User: A tryptophan on one of the target's helices sits in the middle of the site I'm looking at. The target is a possible regulatory protein of family 453 from Pyrobaculum aerophilum, and the binder is a helical minibinder.

Target: MYAVHMARAKTAKAYSDPKRVQLLKIIEDKGLVTHGQLAKLTGLSWGRLQWHLYVLEREGLIKRVVKDGLVYYAPAHLTIELFSAQE

Starting binder: MSYAEQLEELARGLGEVFSGAMAEARRLGDPNLLRYYRTEKKLHLAAIQEAIDQIRGAPEMTEEIRDLAELAIEIFAEKLAEGRRSLARLRAQ

In silico complex, binder last:
Amino acid sequence: MYAVHMARAKTAKAYSDPKRVQLLKIIEDKGLVTHGQLAKLTGLSWGRLQWHLYVLEREGLIKRVVKDGLVYYAPAHLTIELFSAQE
Amino acid sequence: MSYAEQLEELARGLGEVFSGAMAEARRLGDPNLLRYYRTEKKLHLAAIQEAIDQIRGAPEMTEEIRDLAELAIEIFAEKLAEGRRSLARLRAQ
Repeated sequence: MYAVHMARAKTAKAYSDPKRVQLLKIIEDKGLVTHGQLAKLTGLSWGRLQWHLYVLEREGLIKRVVKDGLVYYAPAHLTIELFSAQE
Repeated sequence: MSYAEQLEELARGLGEVFSGAMAEARRLGDPNLLRYYRTEKKLHLAAIQEAIDQIRGAPEMTEEIRDLAELAIEIFAEKLAEGRRSLARLRAQ
């Protein structure tokens, strides 16, 4: 018997909000996007958008890439060494 | 201390850390670093405020709101700890 944690409800919560599912799909389709681009595409307020992004990042579905002081979001599966300047 | 109060304390800590980091970026003459921390401050504070608003706006403490609050506290405590380490590194330069 294995435990599929409902503390992994964090992953379930990543998918339980239709806006987060939409957001993840946009990020996967675009490959590399800023907060501002995502705000235009989703219509979400600053705070709501950034909250969803932190949830997705914590669940390992997206990652942050920093270039020239700007923060981008990318799918977690994208080759990270090309975009990871911040560790 | 209530969940909202814990998050408000984390928000104050995040604000202090990012303001400190911006001051160090100015001291170092690094405009990209300053832009990075200015944006990070704005986004972190907006995101934590969204969590606080959901908790305070809830008509009762449901298990969903409790789970949201506990997740938010975990996320922002991690962000605060990371921010403090980054600030310490900047101050050592």

How do they meet?

Advisor: That tryptophan is the target's Trp51. The binder's third helix covers it and nearby Tyr54 and Arg58, while the second helix runs from this patch to the target's strands and loop at Arg64 to Val71. All structures and shifts in binding here are computed, with no measurement to confirm them.

User: What happens with binder Thr39 to Asn and Ala46 to Gly together?

Advisor: This mutant scores above the start and becomes the current lead. In the second helix, Asn39 grazes target Gly69 and Leu70, where threonine had no stable contact, and Gly46 gives up a light touch on target Gly47. Salt bridges to target Arg48 and Glu57 disappear, so the contacts don't readily explain the gain.

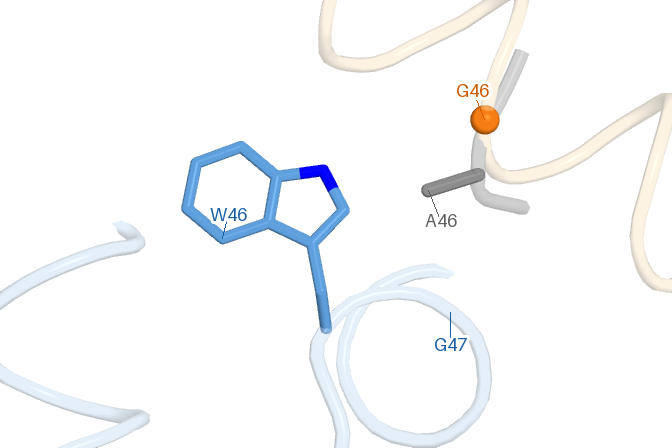
Ala46 to Gly near target Trp46 and Gly47, with the old side chain gray, the new one orange and target residues blue. Each close-up shows one of several predicted models, with close polar atoms joined by dashes; the description keeps to bonds found in a majority of the models.

User: And Ile75 to Tyr, in the third helix?

Advisor: It is predicted to bind far more weakly than the current lead. Isoleucine rests against target Tyr54 and Arg58, whereas tyrosine keeps only Tyr54, which binder Lys79 now leaves. The ring is probably too bulky here, and salt bridges gained elsewhere don't compensate.

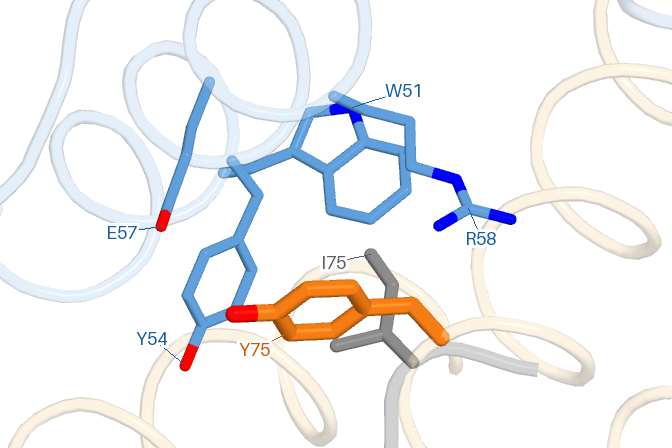
Ile75 to Tyr, with target Trp51, Tyr54, Glu57 and Arg58.

User: What about Tyr36 to Gln?

Advisor: That scores below the current lead. From the second helix, tyrosine lies against target Val66, Gly69 and Val71, with a backbone hydrogen bond to Gly69. Glutamine holds none of these, the binder shifts, and its Asn32 and Arg35 leave the loop. This largely nonpolar patch seems to need the ring's broad surface.

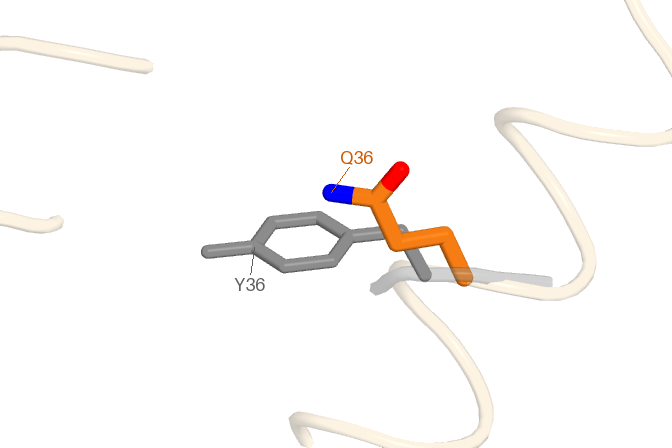
Tyr36 to Gln, with the old binder laid onto the new pose.

User: Suppose Gly46 goes back to Ala?

Advisor: Predicted binding is tighter, and this becomes the current lead, with Asn39 retained. Alanine brushes target Gly47, binder Ala47 meets target Trp51, and binder Glu50 regains its salt bridge to target Arg48. Alanine likely steadies the helix better than glycine. Since Asn39 is now the only difference from the start, the earlier gain can be assigned to it.

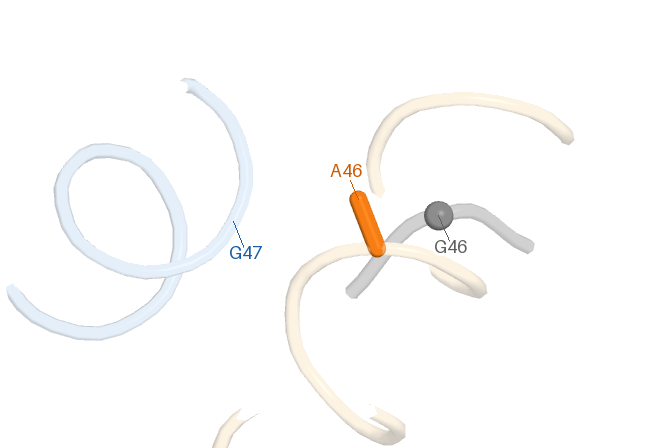
Gly46 to Ala beside target Gly47.

User: How does His44 to Leu fare?

Advisor: It scores above the current lead and replaces it. Histidine, in the second helix, touches target Tyr54 and hydrogen-bonds to it. Leucine keeps the contact without the bond, and binder Glu40 gains contact with target Val71. A nonpolar neighbor appears to suit the tyrosine ring better than a polar one.

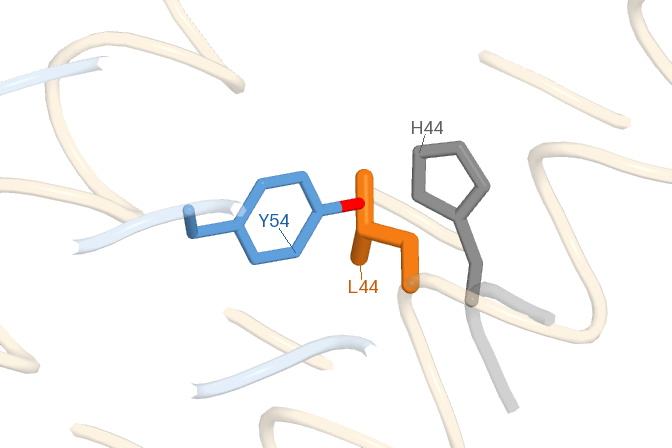
His44 to Leu beside target Tyr54.

User: Lys42 to Ala, in the same helix?

Advisor: The mutant scores about level, so the current lead stays. Lysine lies along target Trp46, which alanine hardly reaches, suggesting that this contact adds little.

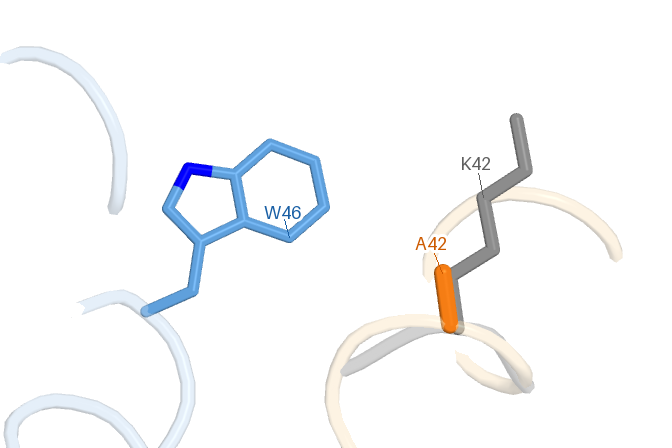
Lys42 to Ala near target Trp46.

User: What does Leu44 to Tyr do?

Advisor: Binding is predicted to be much weaker. Either residue touches target Tyr54, but the binder's Glu40, Ala47 and Lys79 lose contact with target Val71, Trp51 and Tyr54, respectively. The larger ring may wedge the surfaces apart.

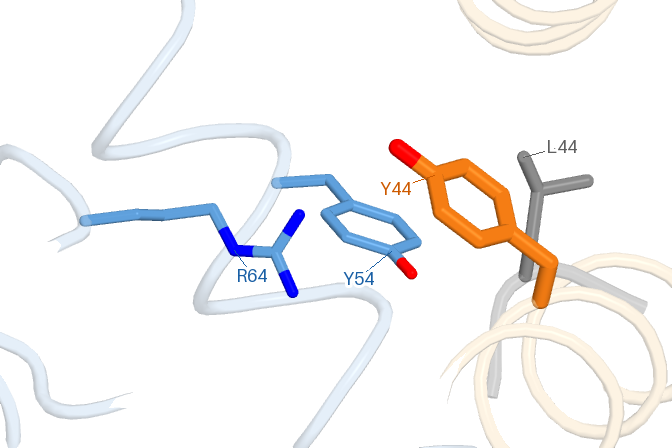
Leu44 to Tyr, with target Tyr54 and Arg64.

User: And Ala47 to Trp, a turn further along?

Advisor: This one scores below the current lead. Like alanine, tryptophan contacts target Gln50, Trp51 and Tyr54, but the binder moves and its Leu71 comes off target Trp51 and Arg58. Making room for the ring apparently costs packing elsewhere.

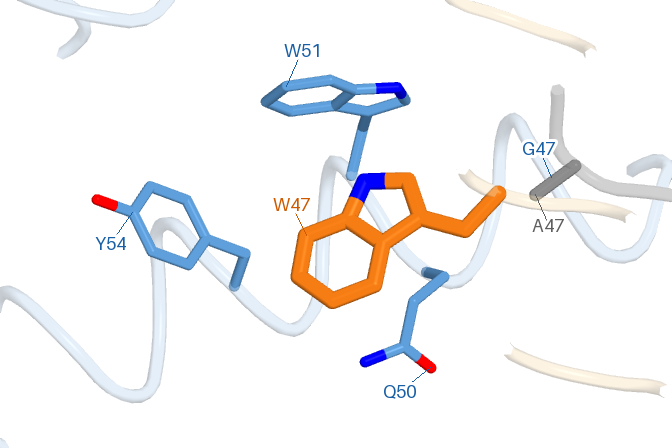
Ala47 to Trp among target Gly47, Gln50, Trp51 and Tyr54.

User: What about Asn32 to Ser?

Advisor: Predicted binding is essentially unchanged, and asparagine stays. Both small polar side chains touch Asp68 in the target's loop, at the edge of the interface.

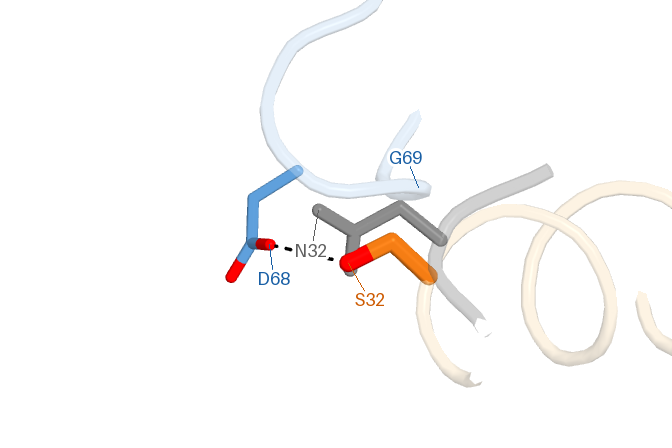
Asn32 to Ser near target Asp68 and Gly69.

User: Asp67 to Glu together with Leu68 to Asp, in the binder's third helix?

Advisor: The pair scores about even with the current lead and isn't kept. Either acid at 67 only grazes target Lys13, and aspartate at 68 loses most of leucine's contact with target Trp51. Target Arg58 loses binder Leu71 but gains a salt bridge from binder Glu78, so the effects may be small or may cancel.

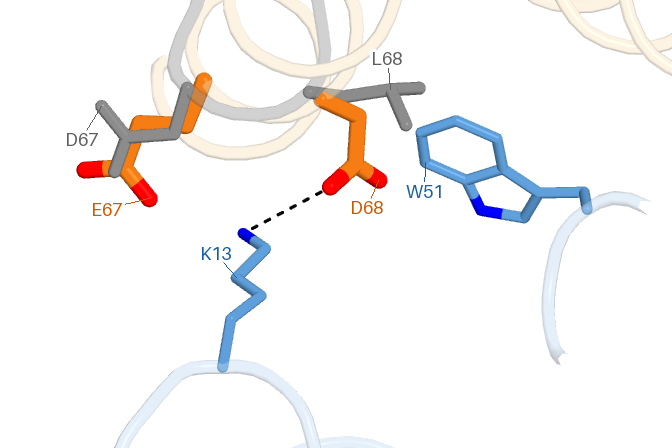
Asp67 to Glu and Leu68 to Asp, with target Lys13 and Trp51.

User: How about Leu43 to His?

Advisor: It scores much the same, so leucine remains. Leucine sits against target His35, Trp46 and Gln50. Histidine loses Trp46 but adds a hydrogen bond to His35, plausibly an even trade on this partly polar surface.

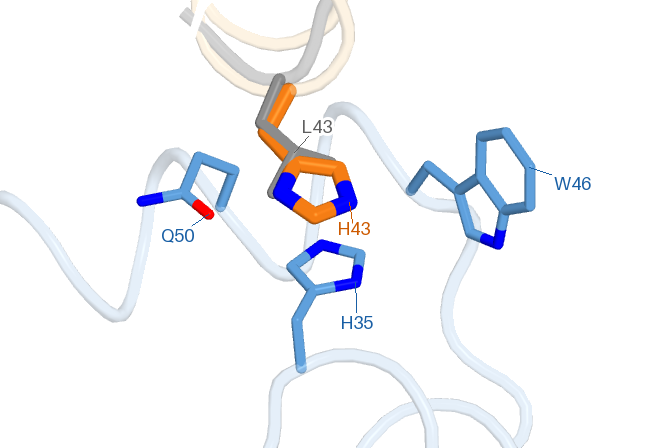
Leu43 to His among target His35, Trp46 and Gln50.

User: And Ala47 to Leu?

Advisor: The mutant scores far below the current lead. Alanine nestles against target Gln50, Trp51 and Tyr54, but with leucine the binder can't be placed reliably, so its contacts are unknown. Taken with the tryptophan mutant, this suggests room for only a small side chain.

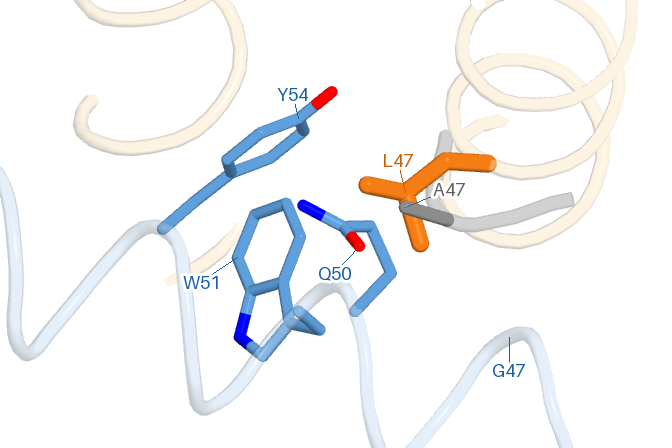
Ala47 to Leu, with target Gly47, Gln50, Trp51 and Tyr54.

User: What happens with Glu74 to Met, in the third helix?

Advisor: There is no clear change in predicted binding, and the current lead stands. Methionine leans on target Arg58 in place of glutamate's salt bridge. Binder Glu78 now pairs with that arginine, perhaps compensating.

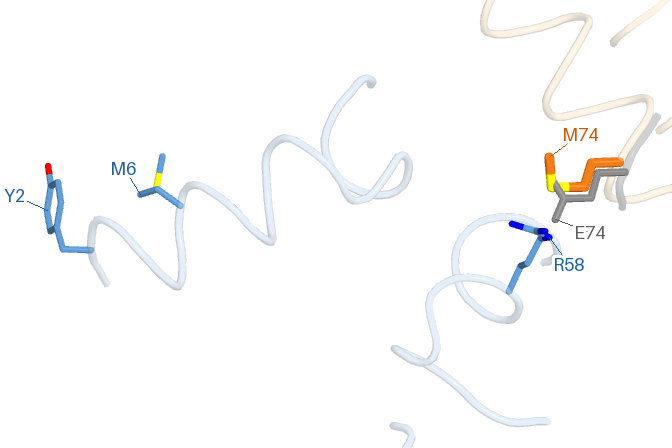
Glu74 to Met near target Tyr2, Met6 and Arg58.

User: Glu74 to Gly?

Advisor: It also scores about level and isn't adopted. Glycine scarcely reaches target Arg58, and binder Leu68 slips off target Trp51. No replacement salt bridge appears, so the one from Glu74 seems dispensable.

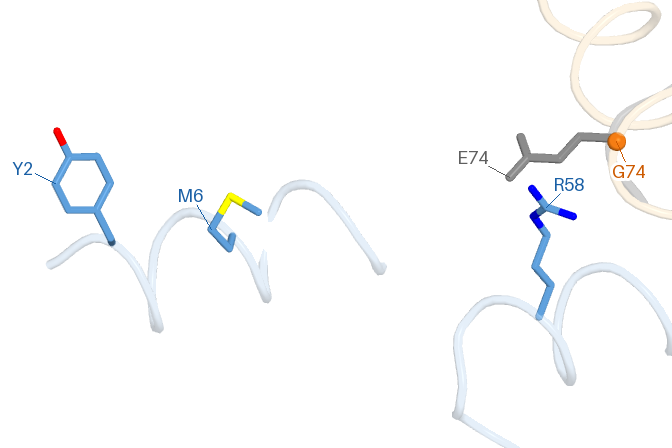
Glu74 to Gly near target Tyr2, Met6 and Arg58.

User: What about Asn32 to Ala plus Lys42 to Ile?

Advisor: Together they score on a par with the current lead, which stays. Alanine still touches target Asp68, and isoleucine still touches target Trp46. Neither contact appears to depend on a polar group.

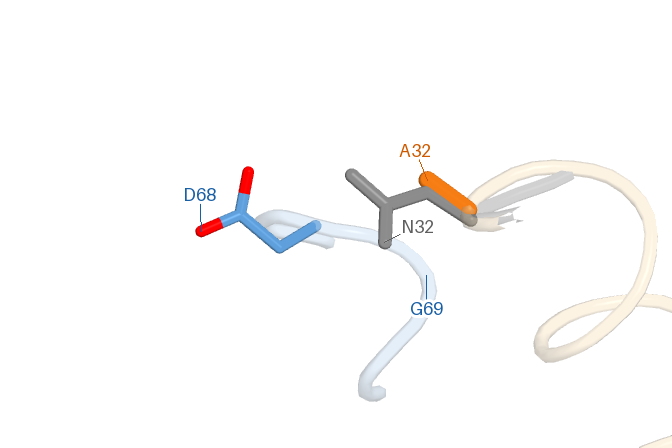
Asn32 to Ala beside target Asp68 and Gly69.

User: And Glu74 to Asp?

Advisor: Predicted binding holds steady, and glutamate is retained. The shorter acid still forms the salt bridge with target Arg58 and also rests against it.

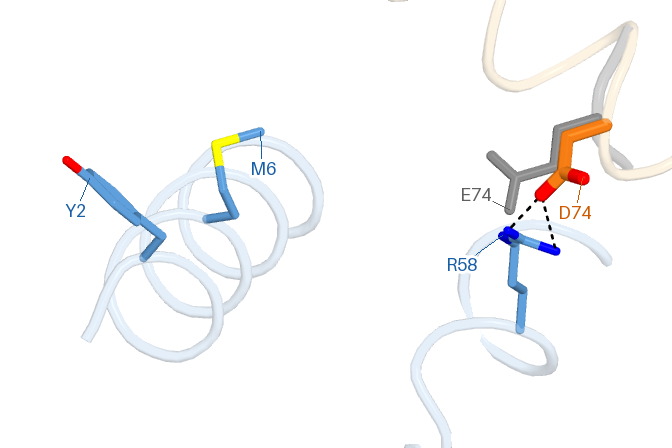
Glu74 to Asp, with target Tyr2, Met6 and Arg58.

User: How does Leu44 to Asn compare?

Advisor: It is predicted to bind more weakly. Asparagine touches target Tyr54 and adds a hydrogen bond, but binder Glu40 and Leu68 lose target Val71 and Trp51, respectively. As with histidine, the bond seems a poor substitute for leucine's nonpolar surface.

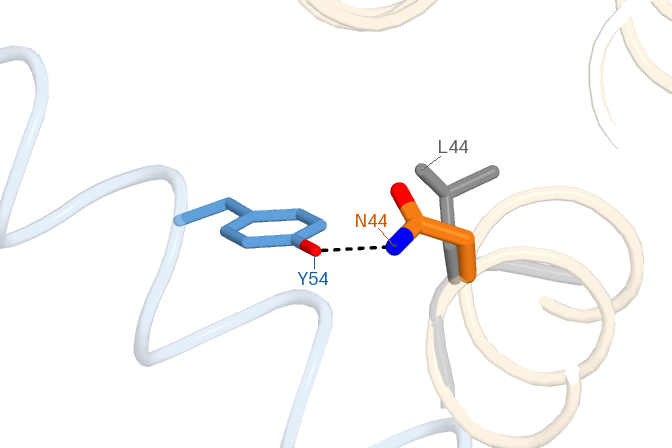
Leu44 to Asn beside target Tyr54.

User: Lys42 to Ile together with Phe76 to Gly?

Advisor: That combination scores far below the current lead. Phenylalanine, in the third helix, covers target Trp51 and Tyr54, and lysine touches target Trp46, but neither replacement makes a lasting contact. The binder shifts and loses contacts with the target's loop. Ile42 is tolerated alongside Ala32, so losing the ring is the likelier cause, though no mutant isolates it.

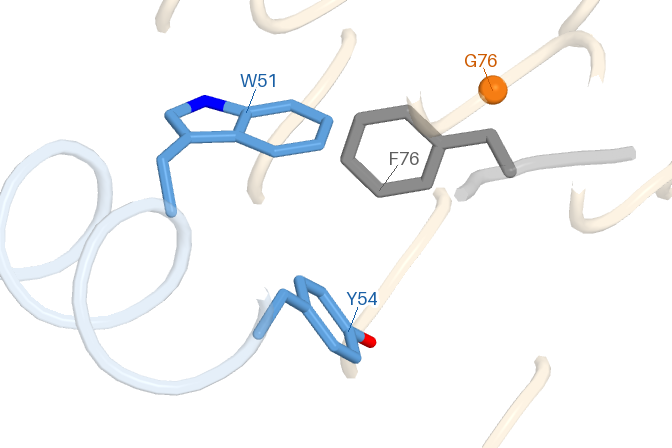
Phe76 to Gly, with target Trp51 and Tyr54.

User: What about Tyr36 to Ala?

Advisor: Predicted binding is far weaker. Alanine loses tyrosine's contacts with target Val66, Gly69 and Val71. The binder repositions, gaining contacts on target Trp51 while its Asn32 and Arg35 leave the loop. Together with the glutamine mutant, this suggests that the ring anchors this end of the helix.

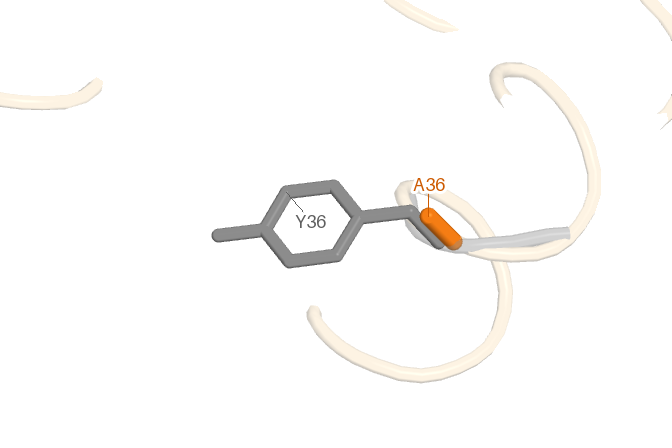
Tyr36 to Ala, with the old binder overlaid on the new pose.

User: Which design comes out best overall?

Advisor: The one carrying Thr39 to Asn and His44 to Leu. It scores far above the start, and its interface is predicted with confidence.

Its sequence: MSYAEQLEELARGLGEVFSGAMAEARRLGDPNLLRYYRNEKKLLLAAIQEAIDQIRGAPEMTEEIRDLAELAIEIFAEKLAEGRRSLARLRAQ

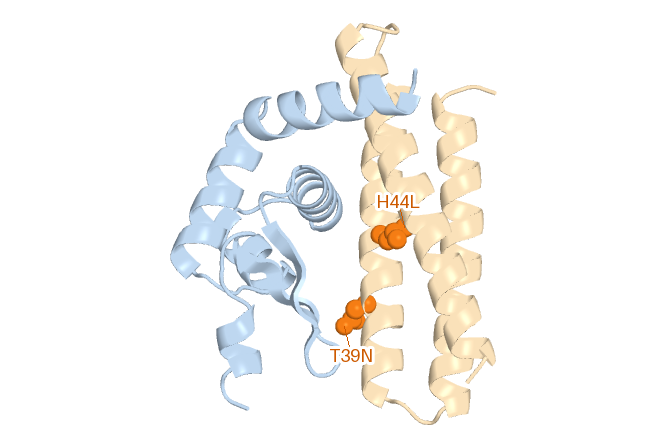
The whole final complex, with the target pale blue, the binder pale orange and side chains that differ from the start as orange spheres.

User: So what does this target want from a binder?

Advisor: The predictions favor closely fitted nonpolar packing on two patches. Around target Trp51 and Tyr54, they prefer a binder with a medium aliphatic leucine at 44, a small alanine at 47, isoleucine over tyrosine at 75 and, probably, an aromatic ring at 76. Against target Val66, Gly69 and Val71, they favor the ring of binder Tyr36. The binder also scores higher with Asn39, for unclear reasons, and with alanine rather than glycine at 46.

Binder positions 32, 42, 43, 67, 68 and 74 appear more forgiving, and even the salt bridge from 74 can go. What the predictions disfavor is extra bulk at 47 or 75, a polar or oversized side chain at 44, and removal of the ring at 36 or, most likely, at 76.